Scientist: A lone tyrosine sits on a strand running through this site on the SH2 domain of human growth factor receptor-bound protein 7.

The target sequence is: WFHGRISREESQRLIGQQGLVDGLFLVRESQRNPQGFVLSLCHLQKVKHYLILPSEEEGRLYFSMDDGQTRFTDLLQLVEFHQLNRGILPCLLRHCC

The starting minibinder is: SMLEALRYRFHHHGHHSRPAGRKAREFLRVAERIERFIDREDWRAFRRNLRRAIRLFRQVKRLDLEVAQEIHGLFFSYKNIVPPD

Folding the sequences together gives this model.
């Protein structure tokens, strides 16, 4: 599911190529936010893009999509959590792109 | 939807007649517009309305942290959307 530094357009092409299935997702490096990531997620035939930002507390790195209220040590933990919990997302992460 | 559930709660719940509840209902009206602008891919209107949603969320938080927590998930579902350039 990790695609590195692909563009928004390429992420939409890849998801569309697999049929715009609900819960089809990938994670990519943000081109706008150099230390950030983007979760690209298909829901209701549309691809939506959600910012994942790094932050730290007492020298410990974490990732969040809600300004640190829900925190993850790495992208894998973030993805595994959202396979079981919607959080702020419109649907679960069901299918890796 | 999270928006529909919150609209119902804040319309039919008596303690939501307080200042924080009134402000949260203002936020939910802005959220309705935001969802329409996302669907229409009107990113200029989305950004304009998101700025208003941010101000309203801060006002709710100042008035009542519990009310702010109720709308928190919906707020970040919009704030973390990445529009095109």
């Amino acid at each position: 599911w990790f695609h590195g530094r692909i563009s928004r357009e390429e992420s939409q092409r890849l998801i569309g190529q697999q049929g715009l299935v609900d819960g089809l997702f990938l994670v990519r490096e943000s081109q706008r936010n150099p230390q950030g990531f983007v979760l690209s997620l298909c829901h209701l035939q549309k691809v939506k893009h959600y910012l994942i930002l790094p932050s730290e507390e007492e020298g410990r790195l974490y990732f969040s999509m809600d300004d640190g209220q829900t925190r993850f040590t790495d992208l894998l933990q973030l993805v595994e959590f959202h396979q079981l919990n919607r959080g702020i997302l419109p649907c679960l992460l069901r299918h890796c792109c | 939807s999270m928006l529909e559930a919150l609209r119902y709660r804040f319309h039919h719940h008596g303690h939501h007649s307080r200042p924080a509840g009134r402000k949260a209902r203002e936020f939910l009206r802005v959220a309705e517009r935001i969802e329409r602008f996302i669907d229409r891919e009107d990113w200029r209107a989305f950004r304009r309305n998101l700025r208003r949603a941010i101000r309203l969320f801060r006002q709710v938080k100042r008035l009542d942290l519990e009310v702010a927590q109720e709308i928190h998930g919906l707020f970040f579902s919009y704030k973390n959307i990445v529009p095109p350039d």

How do they meet?

Colleague: The binder's fourth helix and tail lie against that strand and nearby loops. All structures and effects here come from computational predictions of the interface, not from measurements.

Scientist: What does N80I+I81W+D85Q do? Binder Asn80 hydrogen-bonds to the backbones of target Leu51 and Met65, Ile81 rests on target Tyr50, and Asp85 pairs with target Arg32.

Colleague: The predicted effect is strongly negative, leaving no reliable binding arrangement. Lost polar contacts or tryptophan's bulk could be responsible, but the edits can't be separated.

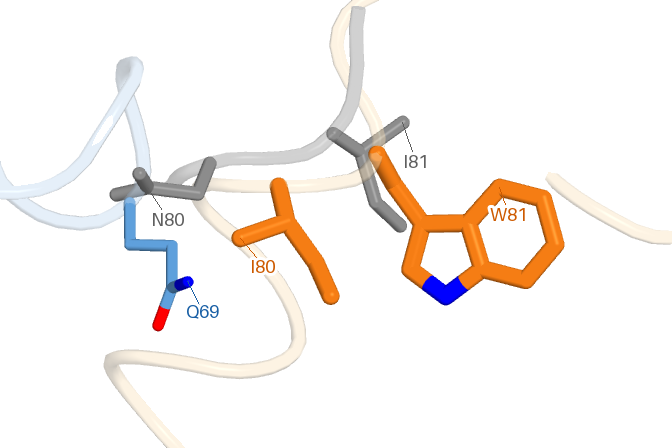
N80I+I81W near target Gln69, with the old binder overlaid on the new pose, old side chains gray, new ones orange and target residues blue. Here and below, any dashes link polar atoms that lie close in one sampled model; a bond that most other predictions lack is treated as absent in the text.

Scientist: And I81M alone, at the tail position touching target Tyr50?

Colleague: Predicted binding is essentially unchanged. Methionine also lies against Tyr50, so one flexible nonpolar side chain seems able to stand in for isoleucine.

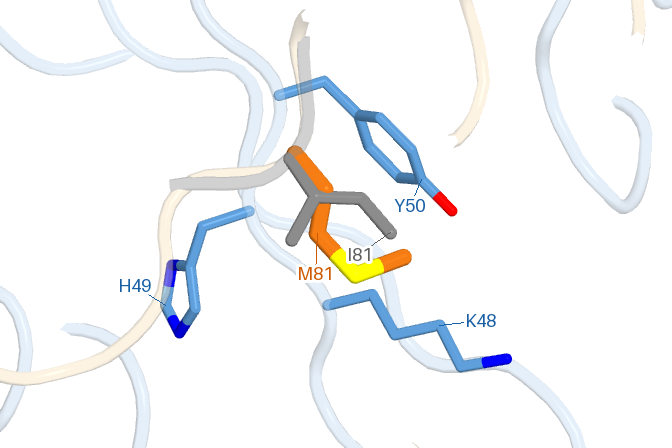
I81M beside target Lys48, His49 and Tyr50.

Scientist: What if I81E replaces that same isoleucine?

Colleague: This mutant is predicted to bind far more weakly, and its placement becomes uncertain. A carboxylate probably makes a poor substitute for hydrocarbon against the target's aromatic ring.

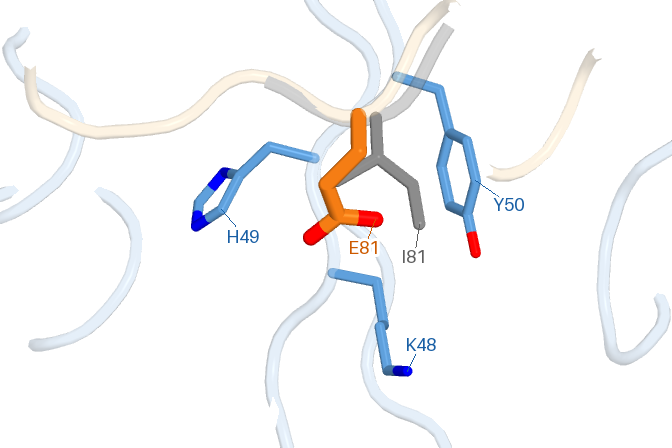
I81E with target Lys48, His49 and Tyr50.

Scientist: How about N80E+I81H+P84K? Besides those Asn80 and Ile81 contacts, it involves binder Pro84, which leans on target Arg8.

Colleague: It is predicted to destabilize the complex greatly, with no dependable pose. Glutamate near nonpolar residues and lysine near arginine are both plausible liabilities, though neither is isolated.

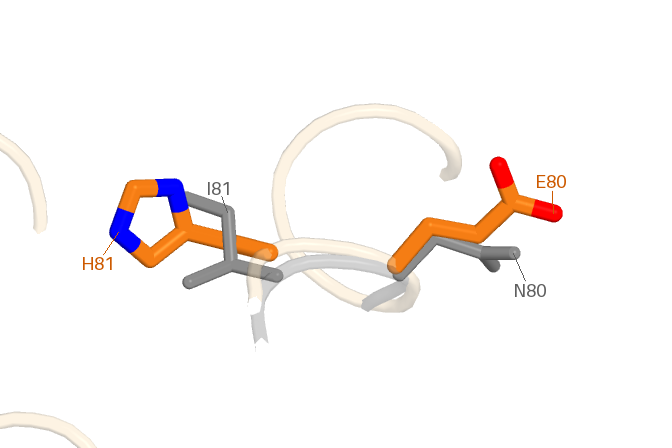
N80E+I81H, with the old binder overlaid on the new pose and no target residue near enough to draw.

Scientist: And D39W+S77F+N80Q? Binder Asp39's backbone bonds to target Lys46, Ser77 touches target Ile88, and Asn80 meets target Leu51 and Met65.

Colleague: Much weaker binding is predicted, without a trustworthy arrangement. Phenylalanine might crowd the space serine occupies, but any of these edits could contribute.

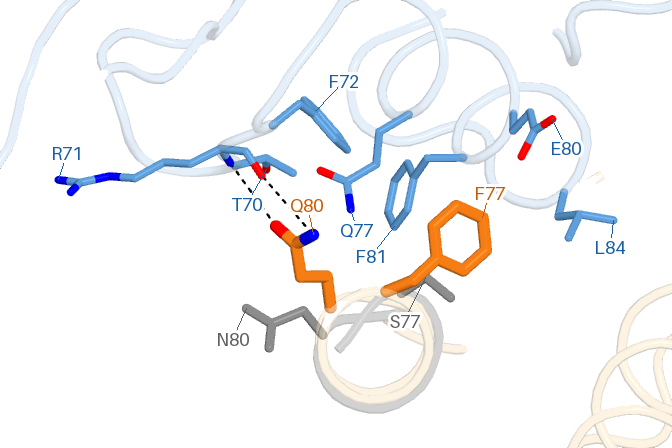
S77F+N80Q, with the old binder overlaid on the new pose, near target residues including Arg71, Phe72 and Phe81.

Scientist: What about I81L, again changing the isoleucine on target Tyr50?

Colleague: The predicted effect is slightly positive. Leucine keeps Tyr50 and also reaches target Lys48, perhaps because its different branching fits against the lysine's hydrocarbon stem. This becomes the best design so far.

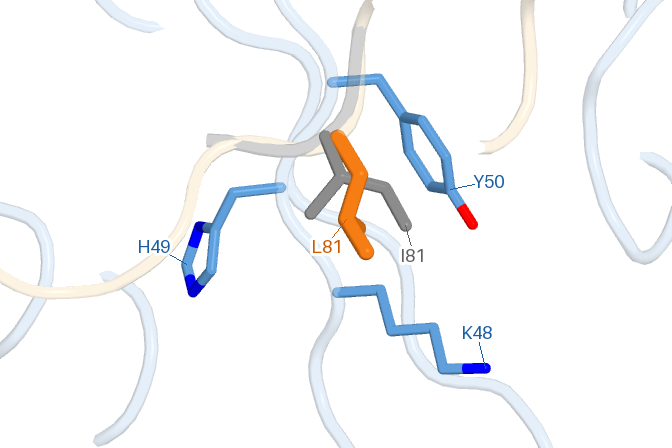
I81L alongside target Lys48, His49 and Tyr50.

Scientist: On that background, what does F76M+N80L do? Binder Phe76 lies against target Asp66 and Asp67, while Asn80 bonds to the backbones of target Leu51 and Met65.

Colleague: The mutant is predicted to bind more tightly, and both edits carry forward. Met76 still touches both aspartates. Leu80 gives up asparagine's side-chain hydrogen bonds but keeps the backbone pairing with Leu51 and contact with Met65, suggesting this patch accepts nonpolar packing. Target Asp67 also trades its salt bridge with binder Lys79 for a hydrogen bond with binder His72. Neither edit earns the credit alone.

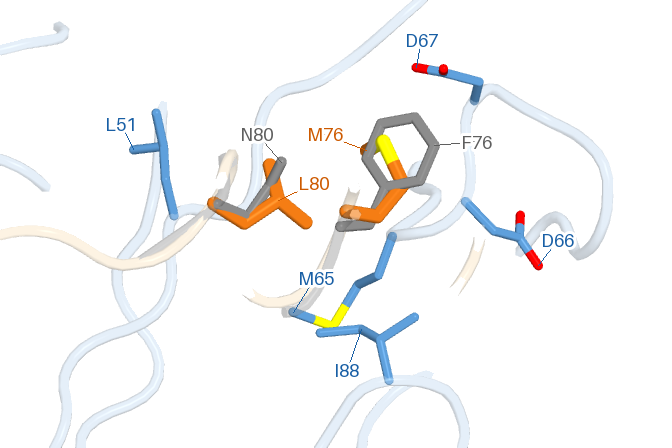
F76M+N80L among target Leu51, Met65, Asp66, Asp67 and Ile88.

Scientist: Then H72K+S77Y+V82Q? Binder His72 contacts target Asp66, Asp67 and Gln69, Ser77 touches target Ile88, and Val82 nestles against target His49, Tyr50 and Leu51.

Colleague: The predicted effect is very negative, and no convincing pose emerges. Polar glutamine may disturb valine's fit along the strand, or tyrosine may be too large.

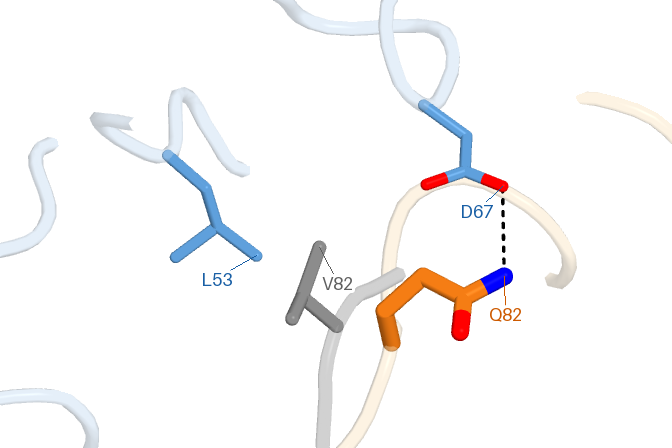
V82Q near target Leu53 and Asp67, with the old binder overlaid on the new pose.

Scientist: What about F37L+H72Y+L80R? Binder Phe37 has no lasting target contact, His72 meets the target's acidic loop, and Leu80 sits on target Met65.

Colleague: Predicted binding stays about level, so these edits aren't kept. Tyr72 bonds to target Asp66's backbone. Arg80 retains the backbone pairing, lies along target Leu51 and Ile88, and forms a salt bridge with target Asp67. Its long stem may substitute for leucine, while repulsion between binder Arg47 and target Arg32 could offset any gain.

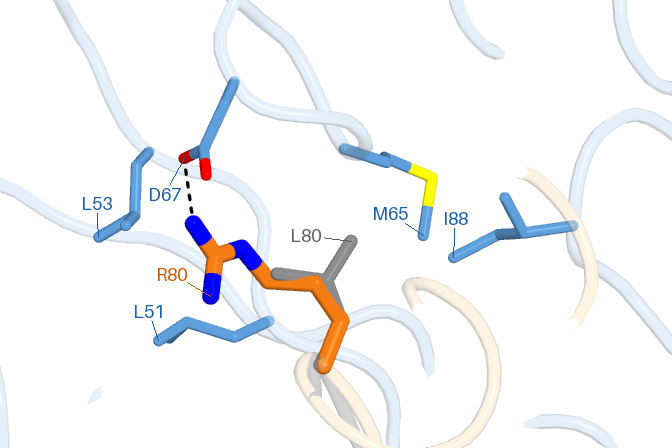
L80R among target Leu51, Leu53, Met65, Asp67 and Ile88.

Scientist: And R18S+G73N+L80M? Binder Arg18 makes no consistent contact, Gly73 just grazes target Ile88, and Leu80's side chain touches target Met65.

Colleague: Together they are predicted to stabilize the complex, giving the best design so far. Asn73 settles against Ile88, and Met80 keeps the backbone pairing while touching target Leu51, Leu53, Met65 and Ile88. Target Asp67 switches from binder His72 back to Lys79. Ser18 stays uninvolved, so fuller coverage of the nonpolar patch is the likely reason, though no edit is isolated.

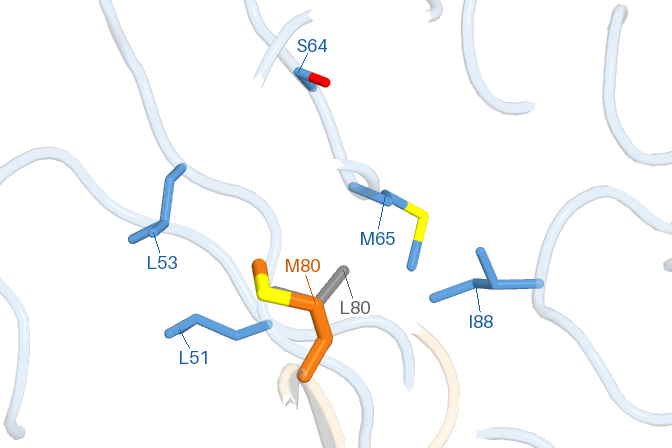
L80M among target Leu51, Leu53, Ser64, Met65 and Ile88.

Scientist: What follows from D39E+M80W+P83W? Binder Met80 covers that patch, while the backbones of Asp39 and Pro83 bond to target Lys46 and Arg32, respectively.

Colleague: This mutant is predicted to bind much more weakly, with no reliable placement. Tryptophan may not fit where methionine does, but the other edits cloud that reading.

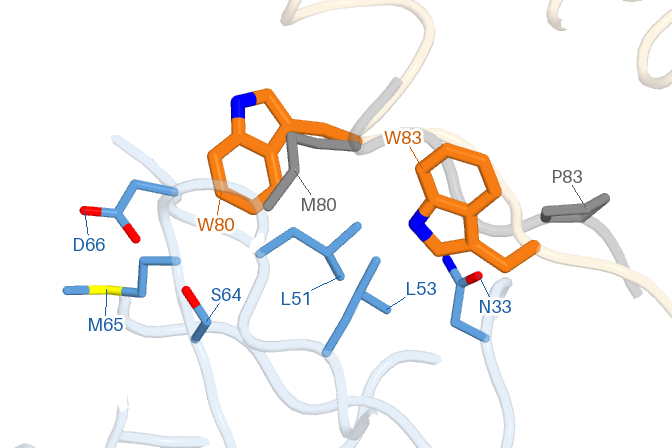
M80W+P83W, with the old binder overlaid on the new pose, near target residues including Asn33, Leu51, Leu53 and Met65.

Scientist: How about M76Y, where binder methionine lies against target Asp66 and Asp67?

Colleague: The predicted effect is neutral, so methionine stays. Tyrosine keeps those contacts, hydrogen-bonds to Asp67 and reaches target Ile88. The extra contacts bring no evident benefit, possibly because the new bond merely replaces one to water.

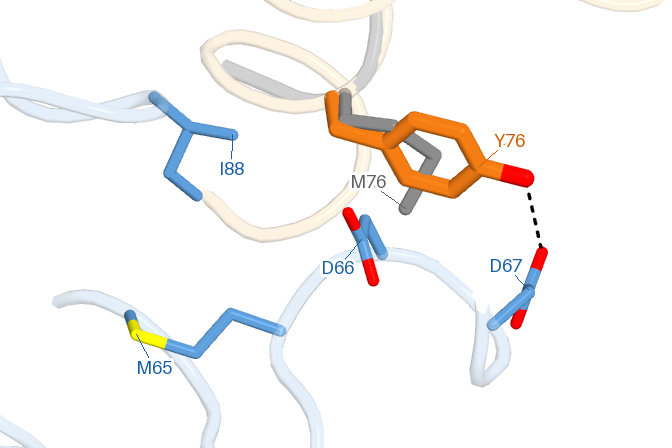
M76Y beside target Met65, Asp66, Asp67 and Ile88.

Scientist: And M2W+P84W? Binder Met2 touches target Ile88, and Pro84 touches target Arg8.

Colleague: They are predicted to destabilize the complex slightly. Trp2 adds contact with target Arg86, and Trp84 shifts to target Arg32. Meanwhile binder Asp39, Asn73 and Leu81 lose their contacts with target Lys46, Ile88 and Lys48, so accommodating the rings may cost more than it returns.

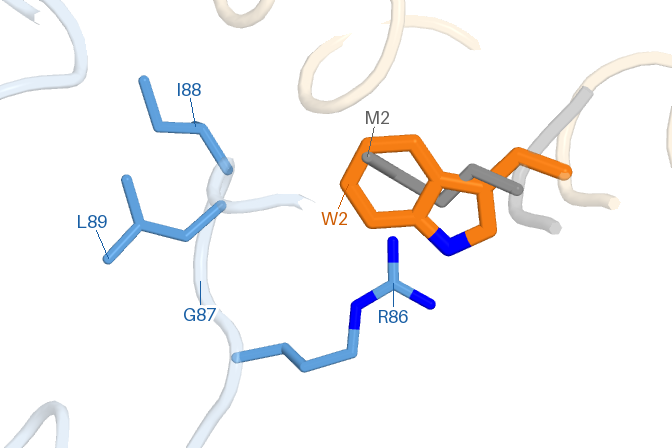
M2W near target Arg86, Gly87, Ile88 and Leu89.

Scientist: What does A20G do? Binder Ala20, in the second helix, has no regular partner on the target.

Colleague: Predicted binding hardly moves, and alanine stays. Glycine has no partner either, which probably explains it.

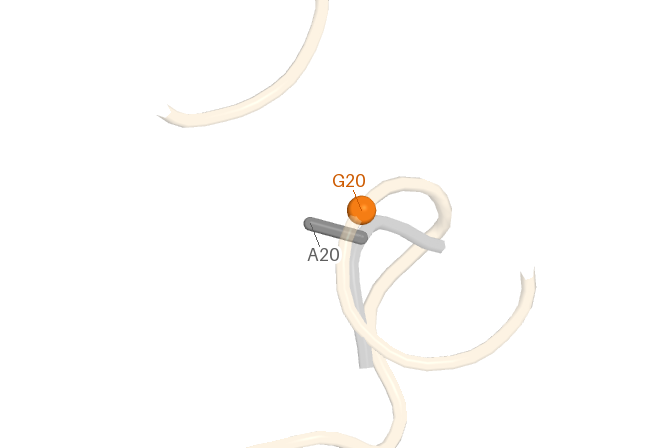
A20G, with no target residue close enough to show.

Scientist: And K79H, replacing the binder lysine that forms a salt bridge with target Asp67?

Colleague: No appreciable change in stability is predicted, so lysine remains. Histidine loses the bridge and finds no lasting replacement, suggesting that this charge pair contributes little.

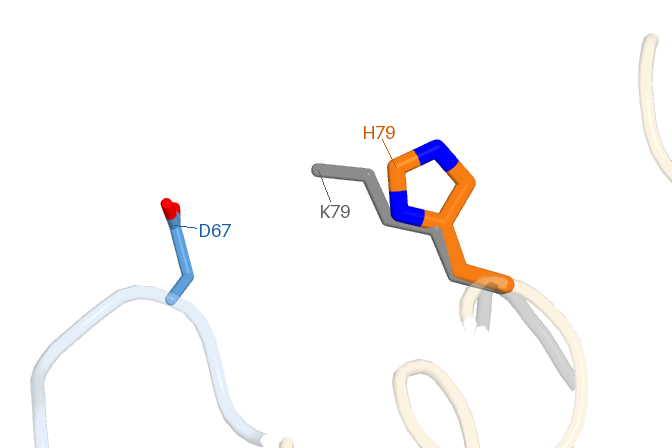
K79H with target Asp67.

Scientist: Which design comes out best overall?

Colleague: The one carrying R18S+G73N+F76M+N80M+I81L, which is predicted to bind far more tightly than the start. Its sequence is: SMLEALRYRFHHHGHHSSPAGRKAREFLRVAERIERFIDREDWRAFRRNLRRAIRLFRQVKRLDLEVAQEIHNLFMSYKMLVPPD

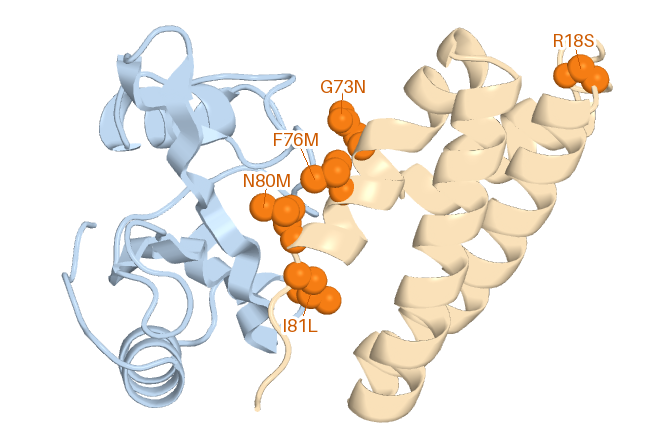
The whole final complex, with the target pale blue, the binder pale orange and side chains differing from the start as orange spheres.

Scientist: So what does this target want from a binder?

Colleague: The predictions favor backbone pairing from binder positions 80 and 82 to target Leu51 and His49, surrounded by nonpolar packing. Position 80 appears to suit a long, flexible side chain, especially methionine spanning target Leu51, Leu53, Met65 and Ile88. Position 81 favors an aliphatic residue on target Tyr50, with leucine slightly ahead, and Val82 continues the packing along the strand.

Around that core, binder Asn73 and Ser77 meet target Ile88, and methionine or tyrosine serves at position 76. Polar bonds to target Asp67 seem to add little. The predictions argue most clearly against glutamate at binder position 81. More tentatively, since those edits come in combinations, they discourage bulky aromatics at 77, 80 and 81 and a polar replacement for Val82.